Doc toxin (death on curing protein) presents a mixed chemical problem: a patch of hydrophobic helical surface, interspersed with acidic side chains and bordered by a strand carrying basic ones. A binder must cover the nonpolar surface while accommodating the charges around it.

Target sequence: MSGLFKIRYLSTAENDLDDIFDYILKDNPSAALSLLEKFDHSISQLALNPEIGVIPRDDRLKKLGYRMLIIDRYLVFYVVKTKTIQFRRVIHGARKYSFLL

Starting nanobody: ELQLVESGGGLVQAGGSLTVSCAASGRPFLILQMGWSRQAPGKERELVAGIDRGGVTKYADTVKGRFTISRDNAKNTLYLQMNSLKPEDTAMYYCAADSGVGGTFEFDYWGQGTQVTVSG

Predicted starting complex, target first:
Amino acid sequence: MSGLFKIRYLSTAENDLDDIFDYILKDNPSAALSLLEKFDHSISQLALNPEIGVIPRDDRLKKLGYRMLIIDRYLVFYVVKTKTIQFRRVIHGARKYSFLL
Amino acid sequence: ELQLVESGGGLVQAGGSLTVSCAASGRPFLILQMGWSRQAPGKERELVAGIDRGGVTKYADTVKGRFTISRDNAKNTLYLQMNSLKPEDTAMYYCAADSGVGGTFEFDYWGQGTQVTVSG
Repeated sequence: MSGLFKIRYLSTAENDLDDIFDYILKDNPSAALSLLEKFDHSISQLALNPEIGVIPRDDRLKKLGYRMLIIDRYLVFYVVKTKTIQFRRVIHGARKYSFLL
Repeated sequence: ELQLVESGGGLVQAGGSLTVSCAASGRPFLILQMGWSRQAPGKERELVAGIDRGGVTKYADTVKGRFTISRDNAKNTLYLQMNSLKPEDTAMYYCAADSGVGGTFEFDYWGQGTQVTVSG
């Protein structure tokens, strides 16, 4: 990667990704590859421009510095640190998420 | 939870060839970028080769043209084919992985290693 910011994952975000890809791989390996490509593309853009995600409306999340990026039907919650983008959760867009964060 | 188990190390004569393998389990292999690092006695660990999840490879200058990294996503296995081996290739070879993208290869997970010894 040639971007300015390093991507880091909290264990919760890693577990979220594992669950998502384990689920898709069981029934549709080509869909898993397609989703992976969408994630890689969006992450590359994020590494160059960390502030492209929207700020959540929830006041607690806003105060904690959260941003949210939509990739396919998933919400990627992250915080921007010095030279680092920290992924905190990856949640299906239909879920209520304020209590998960 | 991610487990990385290397195999295939051994003793080989200079000029010979050897393939080491790494079986990965506990996480979806597809989403990992992976690689091989090595550590010789008295030296620091160094990157040998990396492969991102799209299959793009990177090699240390000291092994370019002699070593080939590959991955088999269907078998959850990472390989390193080593040709034209030299005594200075003698080292413990570690399989490594991270969840990063773009070929930075700052590995978070490490196997126990497999010894490669090149004599002659």

Every effect on binding described here is calculated from a modelled structure, and neither structures nor effects come from experiment. Numbering runs sequentially along each chain.

Initially, the nanobody's CDR1 loop lies over target Phe21, CDR2 reaches target Asp40, and CDR3 meets the strand around target Tyr9. Each design is made from the parent sequence, the best so far.

## Design 1: P28E, S99D and T104L

Binder Pro28 rests against target Asp18, Phe21 and Asp22. In CDR3, Ser99 touches target Tyr9 and hydrogen-bonds to Glu14, while binder Thr104 has no stable partner. Together, the changes severely compromise predicted affinity. No reliable pose emerges, but the added carboxylates may be repelled by their acidic surroundings.

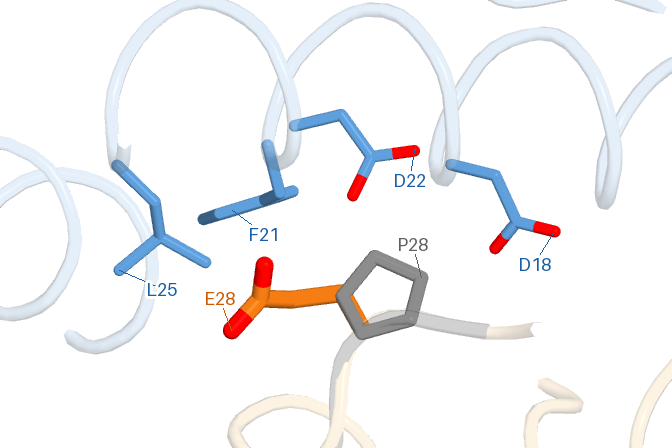
P28E is overlaid on the parent pose beside target Asp18, Phe21 and Asp22, with the old side chain gray, the new orange and target residues blue. Each close-up shows one of several predicted models, with close polar atoms joined by dashes; a bond that most other predictions lack is treated as absent in the text.

## Design 2: R27K

Arg27 in CDR1 forms salt bridges with target Glu14 and Asp18. With R27K introduced, computed affinity falls sharply, and the binder cannot be placed with confidence. Lysine keeps the charge, so arginine's broad guanidinium group is probably needed to span both carboxylates.

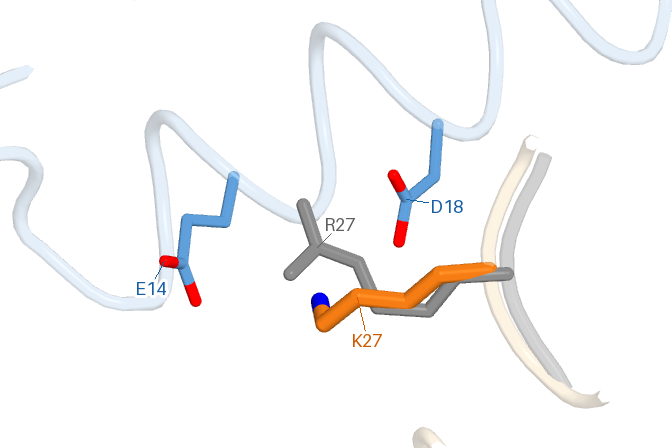
R27K is overlaid on the parent pose near target Glu14 and Asp18.

## Design 3: R27P and R53K

Binder Arg27 bridges target Glu14 and Asp18, while Arg53 in CDR2 lies against target Leu36 and pairs with Asp40. The variant should bind less tightly than the parent sequence. Its pose is uncertain. Proline cannot form salt bridges, although the costs of the two changes cannot be separated.

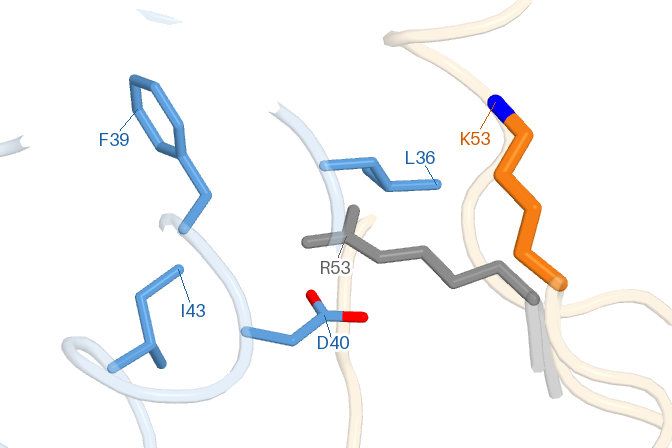
R53K is overlaid on the parent pose near target Leu36 and Asp40.

## Design 4: I31F and G103F

Ile31 in CDR1 contacts target Phe21 and Leu36, and Gly103 in CDR3 makes no lasting contact. The changes greatly weaken predicted binding and leave no dependable pose. A ring may crowd position 31, or losing glycine may distort CDR3.

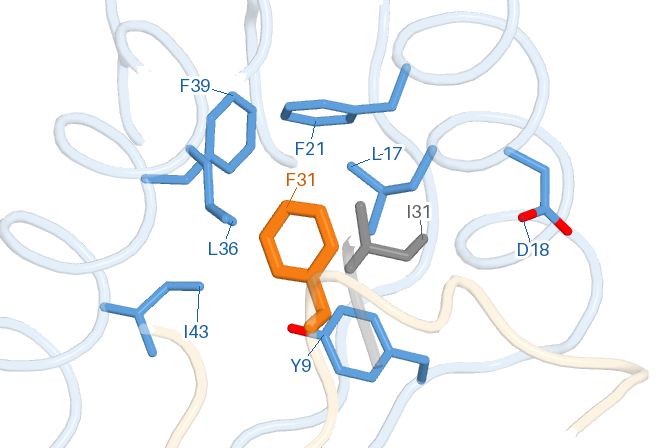
I31F is shown among target Leu17, Phe21, Leu36 and Phe39.

## Design 5: P28Y and V101L

Binder Pro28 sits on target Asp18, Phe21 and Asp22, while Val101 in CDR3 grazes target Asp40 and Ile43. With both changes introduced, modelled affinity falls. The new contacts are unresolved, but losing proline's rigidity could loosen CDR1.

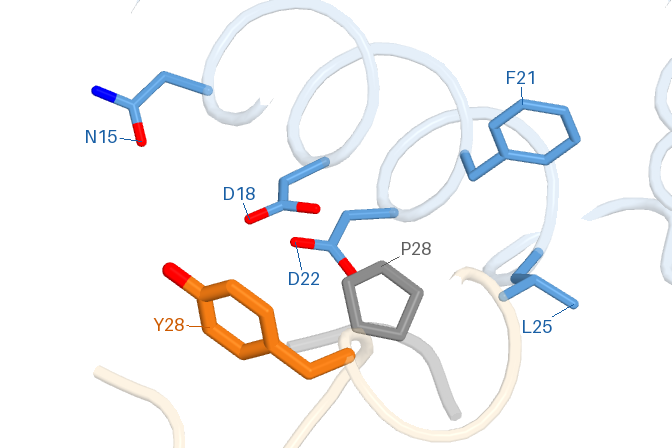
P28Y is overlaid on the parent pose beside target Asp18, Phe21 and Asp22.

## Design 6: R27N and R53K

Binder Arg27 pairs with target Glu14 and Asp18, and binder Arg53 with target Asp40. The variant is expected to bind far less tightly than the parent sequence. No trustworthy pose results. Short, neutral asparagine is presumably a poor substitute between two acids, and R53K may add to the loss.

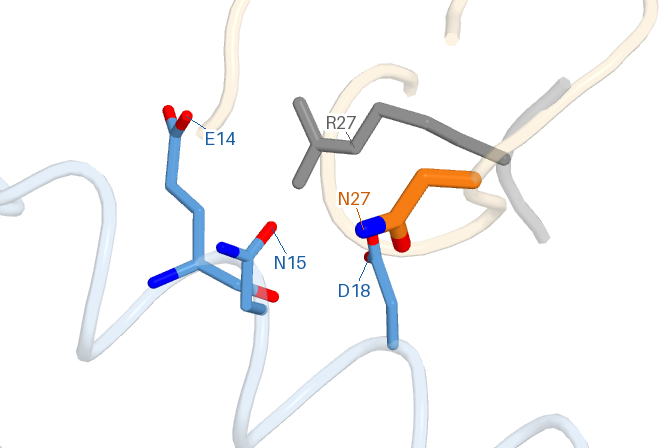
R27N is overlaid on the parent pose near target Glu14, Asn15 and Asp18.

## Design 7: R27Y and G103Y

Tyrosines replace binder Arg27, the partner of target Glu14 and Asp18, and binder Gly103, which has no regular partner. The changes badly compromise predicted affinity, and the pose is undetermined. Lost salt bridges are again a plausible cause, possibly compounded by bulk at position 103.

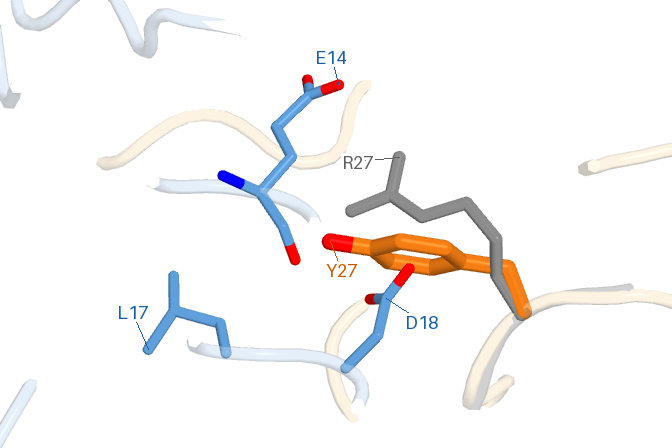
R27Y is overlaid on the parent pose near target Glu14, Leu17 and Asp18.

## Design 8: I31L

Binder Ile31, against target Phe21 and Leu36, becomes its isomer. With I31L introduced, predicted affinity rises, and this design becomes the parent sequence. Leu31 contacts target Leu17 and Phe21, although binder Tyr109 loses its hydrogen bond to target Glu14. Branching farther from the backbone probably fits this hydrophobic patch better without adding volume.

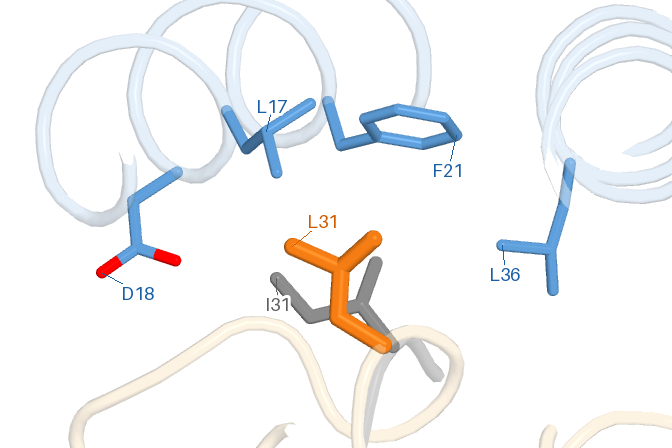
I31L is shown with target Leu17, Phe21 and Leu36.

## Design 9: E106D

In the parent sequence, Glu106 of CDR3 pairs with target Arg8. The E106D variant should bind about equally well, and it is not retained. Asp106 pairs with target Lys6 instead, apparently exchanging one salt bridge for an equivalent one.

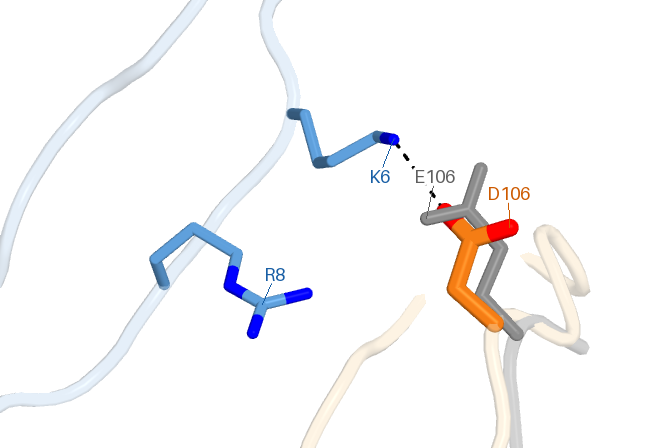
E106D is shown with target Lys6 and Arg8.

## Design 10: L30I and V101W

Leu30 in CDR1 contacts target Phe21, Leu25 and Leu36, and binder Val101 now touches target Ile7. The changes boost computed affinity, and both are carried forward. Ile30 keeps leucine's partners and adds target Ala32 and Leu33. Binder Trp101 spreads across target Asp40, Ile43, Ser44 and Ala47, and binder Tyr109 regains its bond to target Glu14. Broader burial of helical surface is the likely benefit, though neither change is tested alone.

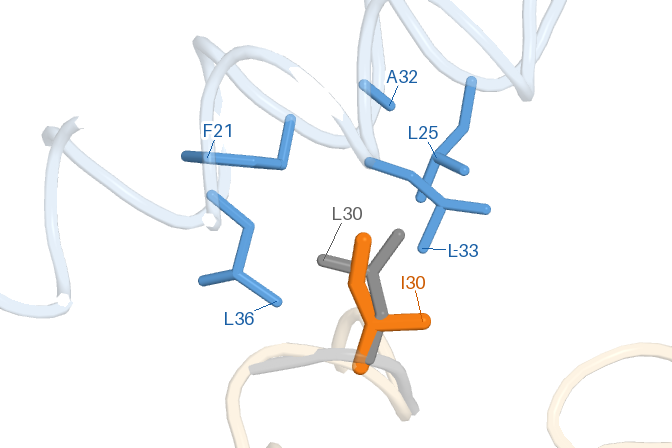
L30I is shown with target Phe21, Leu25, Ala32, Leu33 and Leu36.

## Design 11: G100V

Gly100 in CDR3 only brushes target Ile7 and Tyr9. With G100V introduced, predicted affinity falls. Val100 scarcely reaches target Ile7, while neighbouring Trp101 leaves target Ser44 and Ala47 and meets Tyr9. Binder Tyr109 also loses its hydrogen bond. Glycine may permit the backbone shape that seats the tryptophan.

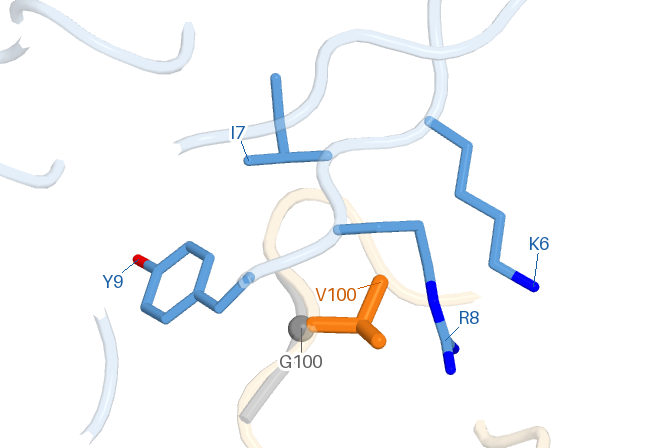
G100V is shown beside target Ile7 and Tyr9.

## Design 12: G54L, S99Y and E106D

Gly54 in CDR2 has no stable contact. Binder Ser99 meets target Tyr9 and Glu14, and binder Glu106 now pairs with both target Lys6 and Arg8. The variant should bind more tightly than the parent sequence, which it replaces.

Binder Tyr99 lies against target Tyr9 and Glu14, with a backbone hydrogen bond to Tyr9 and a further hydrogen bond to Asp18. Binder Asp106 pairs with target Lys6 and makes a backbone hydrogen bond with Arg8. Binder Leu54 merely grazes target Asp40, and binder Ile30 loses target Leu33 and Leu36. Tyrosine's combined packing and hydrogen bonding may explain the gain, but its contribution is not isolated.

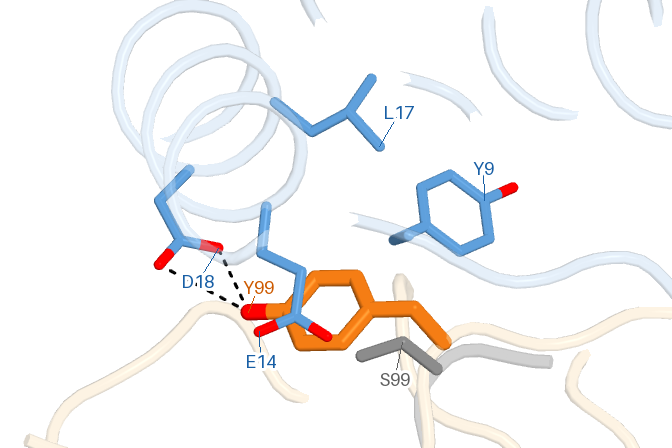
S99Y is shown with target Tyr9, Glu14 and Asp18.

## Design 13: T104D

Thr104 in CDR3 makes no persistent contact. T104D leaves predicted affinity essentially unchanged and is not kept. Asp104 only skims target Lys6, probably too loosely for the opposite charges to matter.

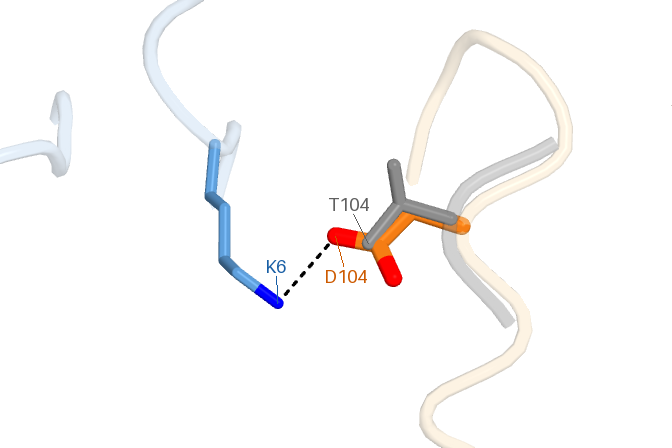
T104D is shown near target Lys6.

## Design 14: P28A and Y99L

Binder Pro28 covers target Asp18, Phe21 and Asp22, while binder Tyr99 engages target Tyr9, Glu14 and Asp18. With both changes introduced, computed affinity drops steeply. Ala28 retains only target Asp18, gaining a backbone hydrogen bond there. Binder Leu99 keeps tyrosine's contacts except the bond to target Asp18. Elsewhere, binder Arg53 loses its salt bridge and Trp101 leaves target Ser44 and Ala47. Reduced packing and the missing hydroxyl may both contribute, outweighing the contacts gained.

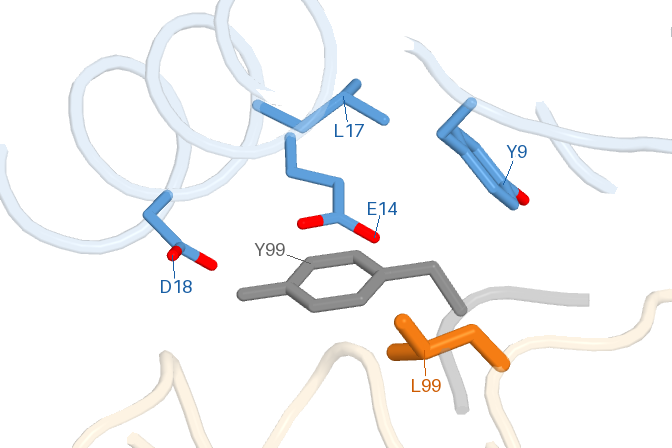
Y99L is shown with target Tyr9, Glu14 and Asp18.

## Design 15: Q33R

Gln33 in CDR1 has no consistent target partner. The Q33R variant should bind less tightly than the parent sequence. Arg33 finds no partner either, so the contacts do not explain the loss.

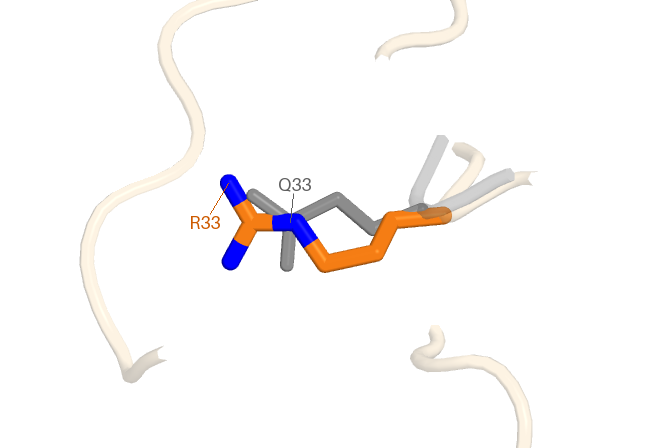
Q33R is shown with no target residue close enough to draw.

## Design 16: P28E and I30W

Binder Pro28 rests on target Asp18, Phe21 and Asp22, and binder Ile30 on target Phe21 and Leu25. The changes severely compromise modelled affinity. Glu28 loses target Phe21 and brings its charge close to Asp22. Binder Trp30 adds target Leu36, while binder Trp101 shifts from target Ser44 and Ala47 toward Tyr9. Repulsion is a likely cause, though the bulk at position 30 may also disturb the fit.

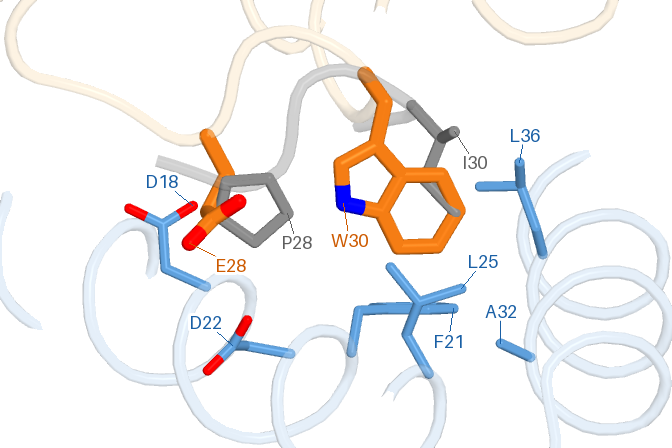
I30W and P28E are shown with target Asp18, Phe21, Asp22, Leu25 and Leu36.

## What the site favors

Design 12 is the best overall, carrying L30I, I31L, G54L, S99Y, V101W and E106D. It is predicted to bind far better than the starting nanobody, through a confidently modelled interface.

Final sequence: ELQLVESGGGLVQAGGSLTVSCAASGRPFILLQMGWSRQAPGKERELVAGIDRLGVTKYADTVKGRFTISRDNAKNTLYLQMNSLKPEDTAMYYCAADYGWGGTFDFDYWGQGTQVTVSG

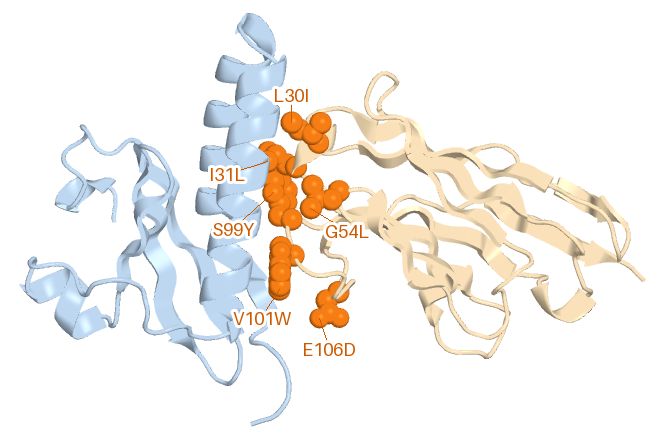
The final complex shows the target in pale blue and the binder in pale orange, with changed side chains as orange spheres.

In CDR1, the predictions favor arginine at 27 to bridge target Glu14 and Asp18, proline at 28, and aliphatic side chains at 30 and 31 around target Phe21. Leucine at 31 is the only improvement demonstrated alone. In CDR2, Arg53 pairs with target Asp40, though it is never changed by itself.

In CDR3, they favor tyrosine at 99 reaching target Asp18, glycine at 100, and tryptophan at 101 covering the helix around target Ile43. Either acid serves at 106, joining binder Asp108 opposite the target's basic strand, while binder Tyr109 hydrogen-bonds to target Glu14.

The predictions disfavor replacing binder Arg27, even with lysine, as well as valine at 100 and arginine at 33. On the weaker evidence of combined changes, they also disfavor an acid at 28 and aromatic bulk at 30, 31 or 103.